# Covering a Strand-and-Helix Patch on a HicB-like Antitoxin

## The surface and its first partner

The surface covered here is part strand and part helix. The strands offer aromatic side chains beside an acidic residue, a short loop adds a greasy isoleucine, and a neighbouring helix carries acidic, polar and hydrophobic residues. It belongs to a HicB-like antitoxin domain protein from Enterobacterales, a family known for neutralizing HicA toxins. The binder is a small helical protein of 89 residues.

Target sequence: MRYPVFVFMTKSGTYDGYFVDAIGCFFAGDTFDEALRDAELSFKQYMEVLAEDGGHTPAPSDEAACIDDPRLAQDNGVLAFVEIVHQA

Starting binder sequence: SMSMAEQVADIVDKEVNNFVDNSERLGGLAELLAFKVLKVRVLSKARAVEGVSEEIIDLIKEFFREVSEEGLDTLEEKAEEVMDKIREQ

Computed backbone of the complex, before any changes:
Amino acid sequence: MRYPVFVFMTKSGTYDGYFVDAIGCFFAGDTFDEALRDAELSFKQYMEVLAEDGGHTPAPSDEAACIDDPRLAQDNGVLAFVEIVHQA
Amino acid sequence: SMSMAEQVADIVDKEVNNFVDNSERLGGLAELLAFKVLKVRVLSKARAVEGVSEEIIDLIKEFFREVSEEGLDTLEEKAEEVMDKIREQ
């Protein structure tokens, strides 16, 4: 499944981001590509913690729901997608 | 080139700053969930550093325990303290 993320450059020139559909699921990297790899790891860990509390994996929002999100412009960020593979 | 201790301290610094920058708009339960994930993330990344000692892992665990007991408003101060302790190893 593809989950939308917002990614933005920090003042120090590294990258921060968060998942649109997983509140509190943050990630970071020294490069854009490293940030996206960290996003996949962070989502897996977020889901493990959420499952311990009895929660369920959120459904991804589509691109149309994200384009007009004010957070995207507010942080001068980019919309990207992270492929999350769930085991059956 | 960065030493093992500097690499681990850098992980703590970067992860805590990422949490602080992004958690300001969260409330209550979402912030607590993000804090639990922060602990998992920091320990996972620290354990992946070549040569990391159990003493350093224990310092990180104590850091998270102290923040849990004293409140999230102590996070940045306690992070600076644990980074200094890690660098002394």

Every gain, loss and neutral result below is a computational estimate, and the structures are modelled too; nothing here has been measured.

In the starting model, binder helix 1 lies over the target's strands. N22, S23 and L26 all rest against target F26, while D21 sits near target D16, an acid beside an acid. In the loop that follows, A30 meets target I23. Binder helix 2 runs along the target's helix: L33 and V37 cover Y46 and V49, with L33 also reaching L50. Around them, K36 pairs with target D53, R41 and K45 pair with target D38, R41 hydrogen-bonds to target S42, V40 leans on target Q45, and S44 hydrogen-bonds to that same Q45. A34 fits against target G24 and F26.

## Helix 2 along the target's helix

Step 1 makes three changes: R to Q at position 25, L to R at position 26 and R to K at position 41. When introduced into this binder, the trio is predicted to impair binding to the target severely. The incumbent has L26 against target F26 and R41 joined to target D38 and S42, while R25 has no steady partner. The variant's modelled placement is too uncertain to read new contacts. A likely contributor is the charged arginine replacing a greasy leucine beside an aromatic ring, though the changes cannot be separated.

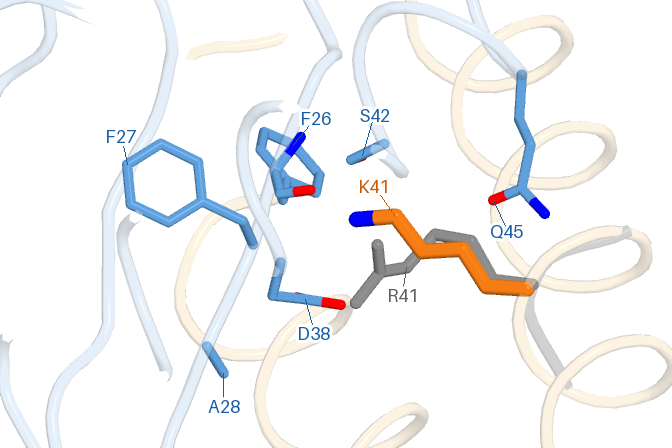
R to K at position 41, laid onto the earlier design's pose, with the old side chain gray, the new one orange and target residues F26, F27, A28, D38, S42 and Q45 blue. Here and below, any dashes link polar atoms that lie close in one sampled model; only those that persist from model to model count as bonds in the text.

Step 2 changes L to A at position 26, L to I at position 33, V to I at position 40 and R to F at position 41. Together they are a large predicted loss for binding. In the incumbent, L26 covers target F26, L33 covers Y46, V49 and L50, V40 touches Q45, and R41 holds D38 and S42. No trustworthy pose replaces these contacts. Phenylalanine cannot supply the positive charge that R41 offers D38, which probably matters, but three other changes share the result.

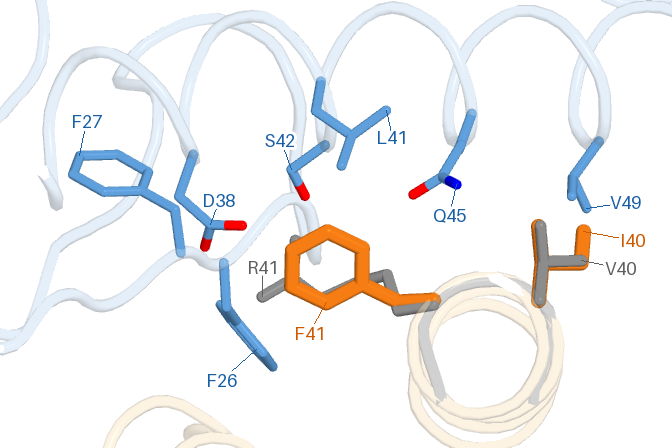
R to F at position 41 and V to I at position 40, laid onto the earlier design's pose, near target residues D38, S42, Q45 and V49.

Step 3 combines N to M at position 18, V to I at position 37 and K to E at position 45. Of the two, the incumbent and this variant, the better predicted binder is neither; they rank about the same, and the incumbent stays. On helix 1, N18 only grazes the target's strands, whereas M18 lies against target F26, F27 and A28. I37 keeps V37's contacts with Y46 and V49. E45 gives up the salt bridge to target D38, and S44 loses its hydrogen bond to Q45. The new greasy contact may offset the lost polar ones.

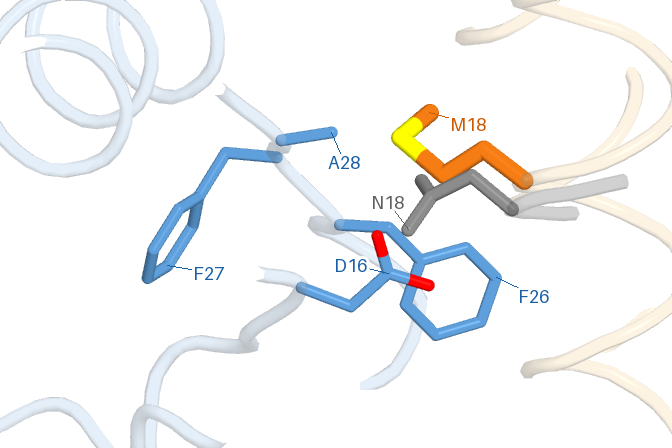
N to M at position 18, near target residues D16, F26, F27 and A28.

Step 4 changes A to E at position 30, L to F at position 33 and K to F at position 36. When introduced into this binder, the set is predicted to impair binding to the target by a wide margin. Before the changes, A30 touches target I23, L33 fills the space by Y46, V49 and L50, and K36 combines contact with V49 and a salt bridge to D53. Afterward the model offers no reliable arrangement. Losing the lysine's charge opposite D53 is one plausible cost among several.

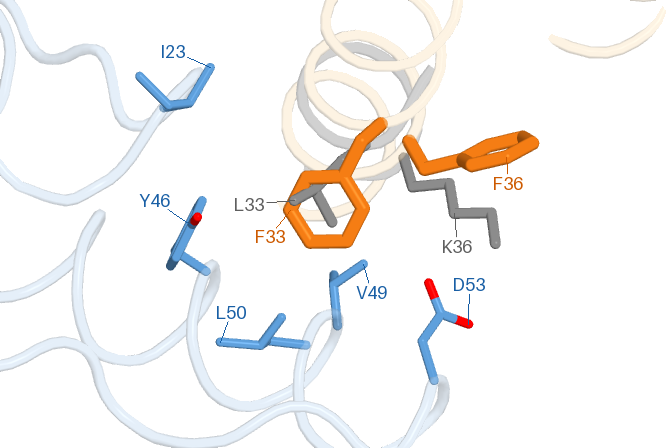
L to F at position 33 and K to F at position 36, near target residues I23, Y46, V49, L50 and D53.

## Helix 1 over the strands, with position 41 alongside

Step 5 brings D to N at position 21, N to L at position 22 and A to Y at position 34. The combination is a predicted loss for binding, plain rather than large. Some contacts look richer: L22 spreads over target D16, Y18 and F26, and R25 gains F8 and a salt bridge to D16. N21 removes the like charge near D16 but makes only slight contact there. Meanwhile Y34 keeps G24 but loses F26, and L26 moves from F26 to Y18. The bulk of tyrosine in alanine's place may disturb the fit, though the trial does not isolate it.

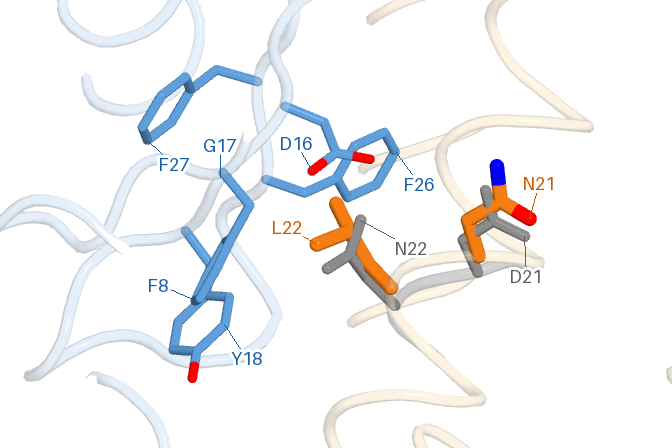
N to L at position 22 and D to N at position 21, near target residues F8, D16, G17, Y18, F26 and F27.

Step 6 changes N to V at position 22, R to Q at position 25, L to F at position 26 and R to I at position 41. Of the two, the incumbent and this variant, the better predicted binder is the incumbent, by a wide margin. In it, N22 and L26 rest on the target's F26, and R41 engages target D38 and S42; R25 has no steady contact. The variant has no dependable pose. Isoleucine, like phenylalanine before it, cannot pair with D38's charge, a probable part of the loss.

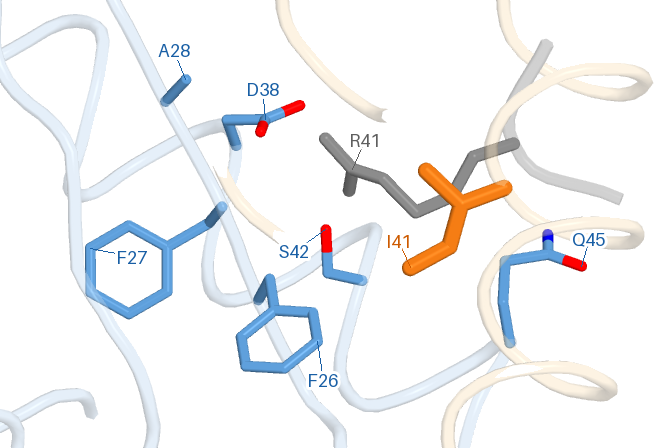
R to I at position 41, near target residues F26, F27, A28, D38, S42 and Q45.

Step 7 makes a single change, R to Y at position 41. When introduced into this binder, it is predicted to impair binding to the target severely. This time nothing else shares the blame. R41, on helix 2, forms a salt bridge with target D38 and a hydrogen bond to target S42; with Y41 the model cannot place the binder reliably. Tyrosine is polar at its tip but carries no positive charge, so the missing charge is the likeliest reason.

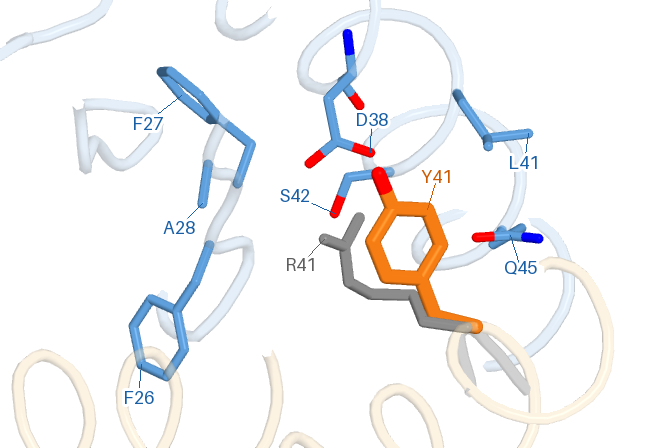
R to Y at position 41, laid onto the earlier design's pose, near target residues D38, L41, S42 and Q45.

Step 8 changes N to M at position 22, S to R at position 23 and K to H at position 36. The set is a plain predicted loss for binding. M22 reaches much further than N22, touching target F8, D16, G17, Y18 and F26, and R25 gains F8 and D75. Against that, R23 loses S23's contact with F26, and H36 keeps V49 but drops the salt bridge to D53. The extra greasy contact evidently does not make up for the rest, perhaps because a charge pair is gone.

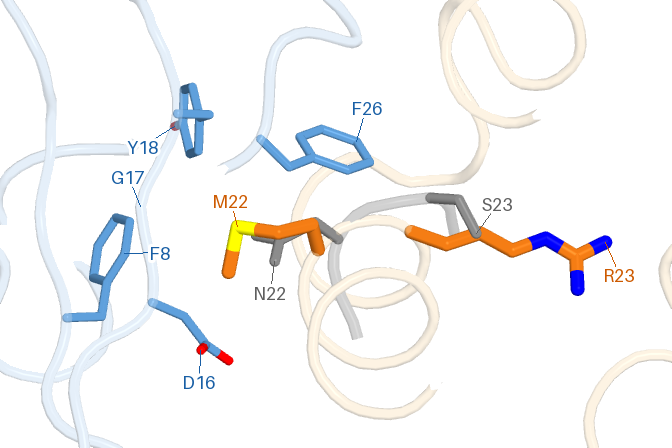
N to M at position 22 and S to R at position 23, near target residues F8, D16, G17, Y18 and F26.

Step 9 combines S to L at position 23, A to N at position 30 and K to R at position 45. Of the two, the incumbent and this variant, the better predicted binder is the variant, by a plain margin, so all three changes carry forward. L23 still rests on target F26, now with a larger greasy side chain. N30 keeps I23 and adds a side-chain hydrogen bond to its backbone. R45 preserves the salt bridge to D38. Elsewhere, N22 gains a hydrogen bond to the backbone of G17, and R25 gains F8 and a salt bridge to D16. The added polar contacts may help, but no one change can claim the gain.

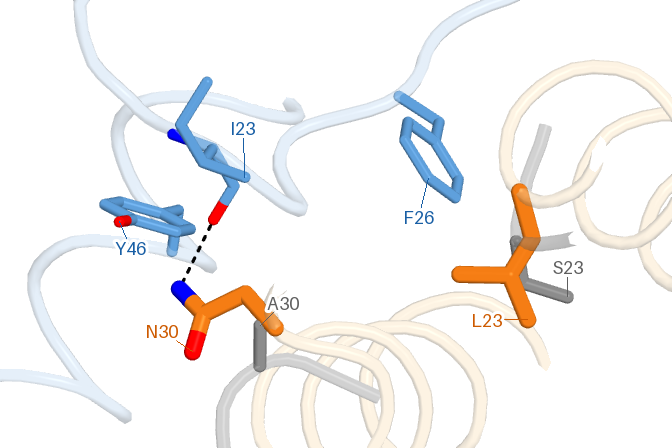
A to N at position 30 and S to L at position 23, near target residues I23, F26 and Y46.

## The hydrophobic seam and its ends

Step 10 tests one change, L to A at position 33. When introduced into the new incumbent, it is predicted to impair binding to the target, to a plain degree. L33 sits on helix 2 against target Y46 and V49. A33 reaches neither, coming only marginally near I23. Alanine is simply smaller, and the lost greasy contact is the natural explanation.

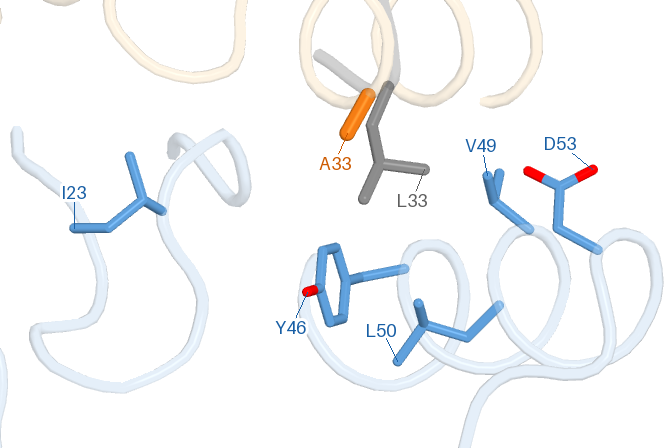
L to A at position 33, near target residues I23, Y46, V49, L50 and D53.

Step 11 changes F to A at position 19, D to N at position 21, L to K at position 26 and L to A at position 29. The four together are a large predicted loss for binding. A19 still meets target F26, and N21 gains a hydrogen bond to D16. But K26 loses Y18 and F26, keeping only a faint contact with R71, while A29 nearly loses I23 and N30 drops its hydrogen bond there. Lysine beside the target's arginine sets like charges together, a likely but unisolated cost.

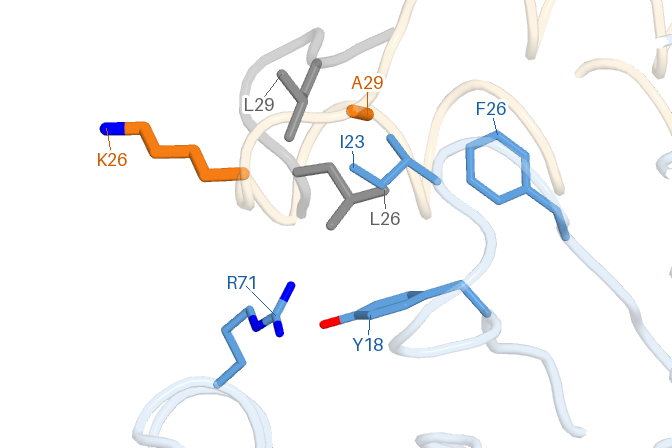
L to K at position 26 and L to A at position 29, near target residues Y18, I23, F26 and R71.

Step 12 brings L to V at position 23, A to K at position 34 and V to F at position 37. Of the two, the incumbent and this variant, the better predicted binder is the incumbent, by a wide margin. There, L23 covers target F26, A34 fits by G24 and F26, and V37 lies on Y46 and V49. The variant's pose is too doubtful to interpret. Both A34 and V37 are replaced by much larger side chains, so crowding is a reasonable suspicion.

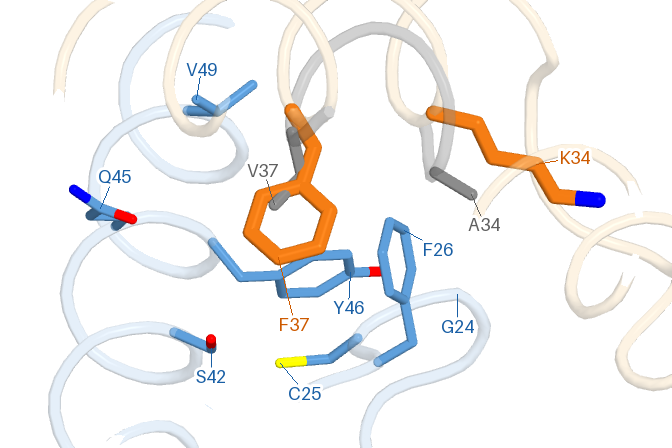
V to F at position 37 and A to K at position 34, near target residues G24, F26, S42, Q45, Y46 and V49.

Step 13 makes one change, R to L at position 41. When introduced into this binder, it is predicted to impair binding to the target severely. Here the contacts can be read: L41 rests on target S42 and Q45, but the salt bridge to D38 and the hydrogen bond to S42 are gone. V40 picks up V49 while L33 loses it. A greasy side chain touches the surface yet leaves D38's charge without this partner, the probable cause.

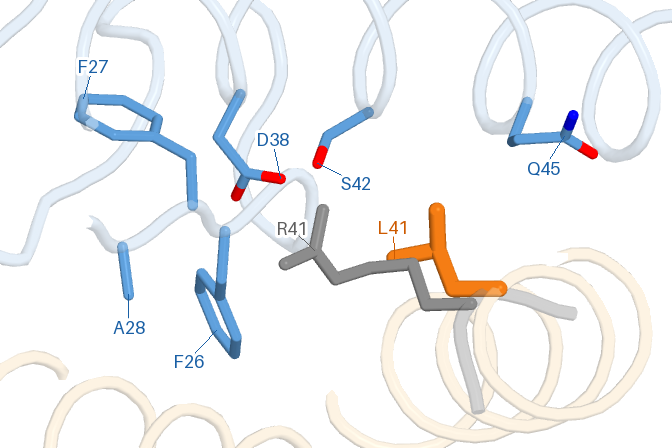
R to L at position 41, near target residues F26, F27, A28, D38, S42 and Q45.

## The D16 corner and the outer face of helix 1

Step 14 changes N to H at position 18, N to S at position 22 and R to K at position 25. The trio is a large predicted loss for binding. H18 gains contacts, touching target D16, F26, F27 and A28 and hydrogen-bonding to the backbone of F27. S22 keeps F26 but loses G17, including the hydrogen bond to its backbone. K25 holds D16 but gives up F8, Y18 and the salt bridge to D75. The shorter serine and the narrower reach of K25 may outweigh what histidine adds.

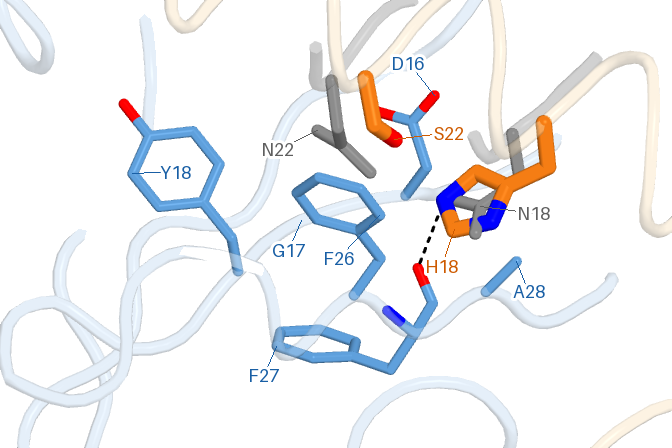
N to H at position 18 and N to S at position 22, near target residues D16, G17, Y18, F26, F27 and A28.

Step 15 combines D to S at position 21, R to Y at position 41 and R to E at position 45. Of the two, the incumbent and this variant, the better predicted binder is the incumbent, by a wide margin. R41 and R45 both pair with target D38 there, and D21 sits near D16. No reliable pose emerges for the variant. Two positive charges facing D38 are removed and one becomes negative, so repulsion probably contributes.

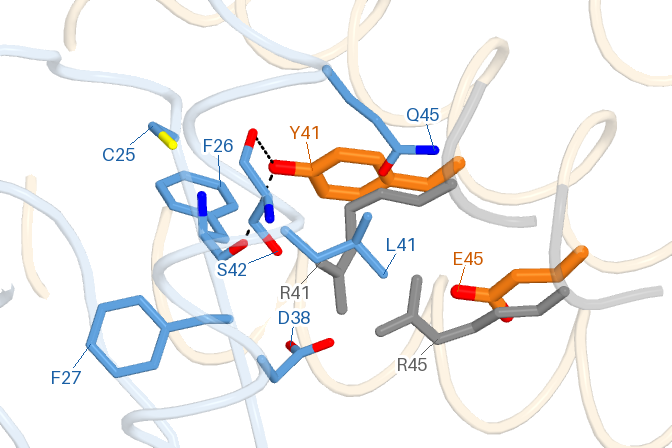
R to Y at position 41 and R to E at position 45, near target residues F26, F27, D38, S42 and Q45.

Step 16 makes one change, F to Y at position 19. When introduced into this binder, it is predicted to improve binding to the target, by a plain margin, and Y19 carries forward. On helix 1, F19 and Y19 both lie against target F26, and L33 even loses V49. The listed contacts do not explain the gain; they show only that the aromatic contact survives.

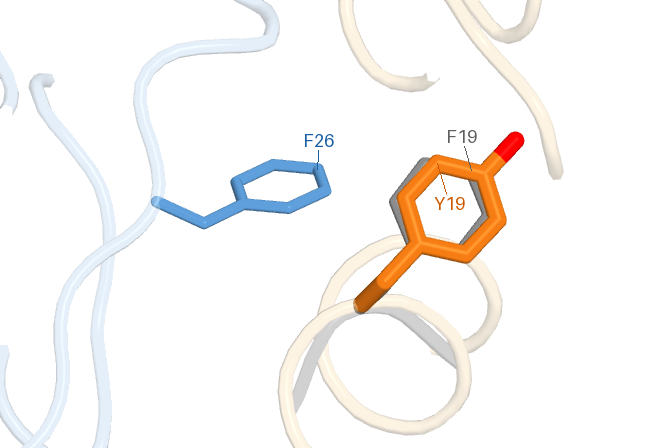
F to Y at position 19, near target residue F26.

Step 17 changes N to Y at position 22, N to L at position 30 and A to Y at position 34. The set is a large predicted loss for binding. In the incumbent, the side chains of N22 and N30 hydrogen-bond to the backbones of target G17 and I23, and A34 sits by G24 and F26. The variant has no pose firm enough to read. Leucine cannot form N30's hydrogen bond, and two tyrosines add bulk; either could contribute.

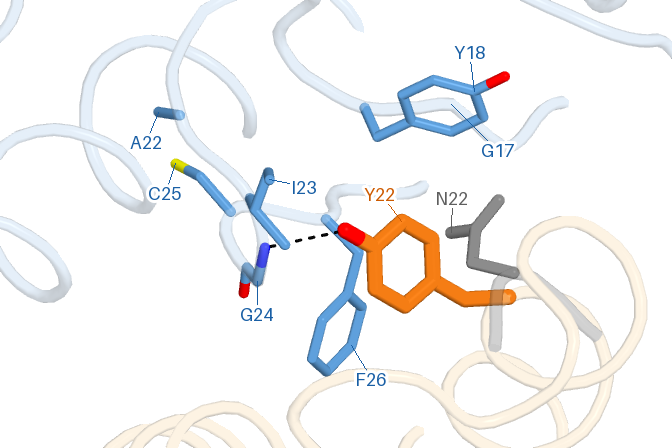
N to Y at position 22, near target residues G17, Y18, A22, I23, G24, C25 and F26.

Step 18 brings K to E at position 14, N to Y at position 18 and D to N at position 21. Of the two, the incumbent and this variant, the better predicted binder is the incumbent, by a wide margin. Position 14 has no steady target contact before or after, and Y18 keeps N18's contact with target A28. N21 touches D16 only weakly, and R45 loses its salt bridge to D38. These modest shifts do not account for so large a drop.

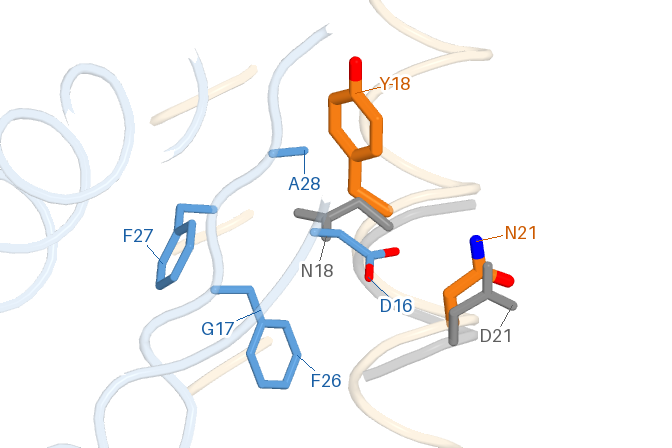
N to Y at position 18 and D to N at position 21, near target residues D16, G17, F26, F27 and A28.

Step 19 changes N to D at position 17, L to T at position 26, R to E at position 47 and E to L at position 76. When introduced into this binder, the four are predicted to improve binding to the target, by a plain margin, and all carry forward. T26 keeps Y18 but gives up F26 and R71. Positions 17, 47 and 76, on helices 1, 2 and 4, have no steady target contact before or after. L33 regains V49 and L50, which may help, though the contacts leave the source of the gain open.

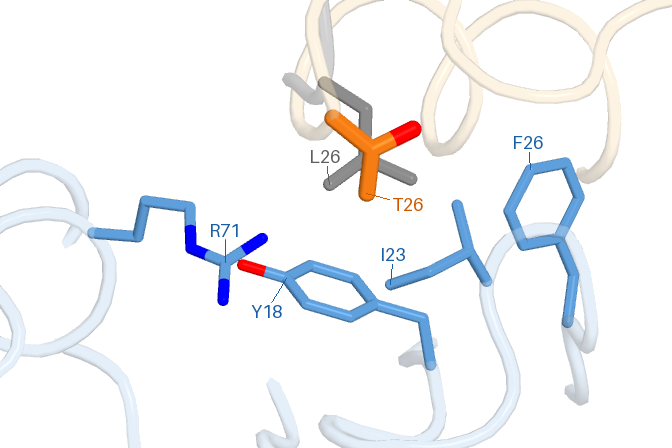
L to T at position 26, near target residues Y18, I23, F26 and R71.

## What this target wants from a binder

The variant from step 19 is the overall best, predicted to be far better than the starting design. It carries eight changes: D17, Y19, L23, T26, N30, R45, E47 and L76.

Final binder sequence: SMSMAEQVADIVDKEVDNYVDNLERTGGLNELLAFKVLKVRVLSRAEAVEGVSEEIIDLIKEFFREVSEEGLDTLLEKAEEVMDKIREQ

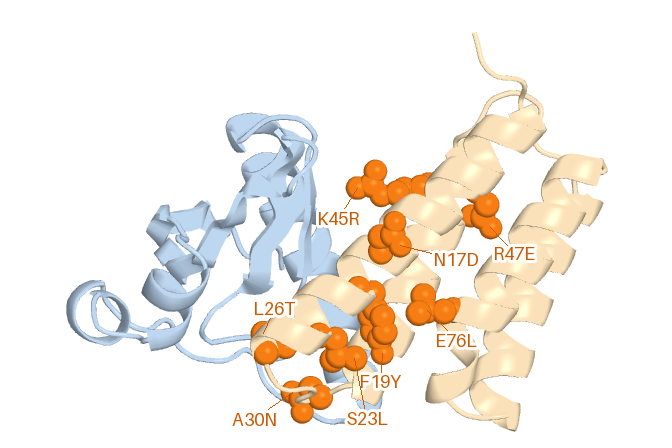
The whole final complex, with the target pale blue, the binder pale orange and the side chains that differ from the start shown as orange spheres.

The predictions favor arginine at binder position 41, facing target D38, more clearly than anything else. Tyrosine and leucine each fail there alone; phenylalanine and isoleucine fail in company. Lysine also appears in a losing set, but its own effect is unknown. A positive charge at position 45 suits the same aspartate, although glutamate there once came out neutral alongside other changes.

Position 33 wants a leucine-sized greasy side chain over target Y46, V49 and L50, since alanine alone is a loss. Valine at 37 serves the same seam; isoleucine was tolerated in a neutral set, while phenylalanine appears in a losing one. Position 36 seems best as lysine, which joins V49 and D53, and position 34 best as small alanine, though neither was tested alone.

Over target F26, tyrosine at 19 is favored on its own evidence, and leucine at 23 belongs to a winning set. Asparagines at 22 and 30 can reach the backbones of G17 and I23, and every replacement of N22 sits in a losing set. Arginine at 25 can pair with D16. Position 26 is less settled: threonine arrives with a gain, while arginine, alanine, phenylalanine and lysine arrive with losses.

What to avoid, on these predictions, is trading the charge at 41 for grease or crowding position 34. Nor should contacts simply be counted: methionine at 22 and histidine at 18 both touch more of the target within weaker variants. D21 warns against easy charge arguments too, because removing its acid near D16 never accompanies a gain.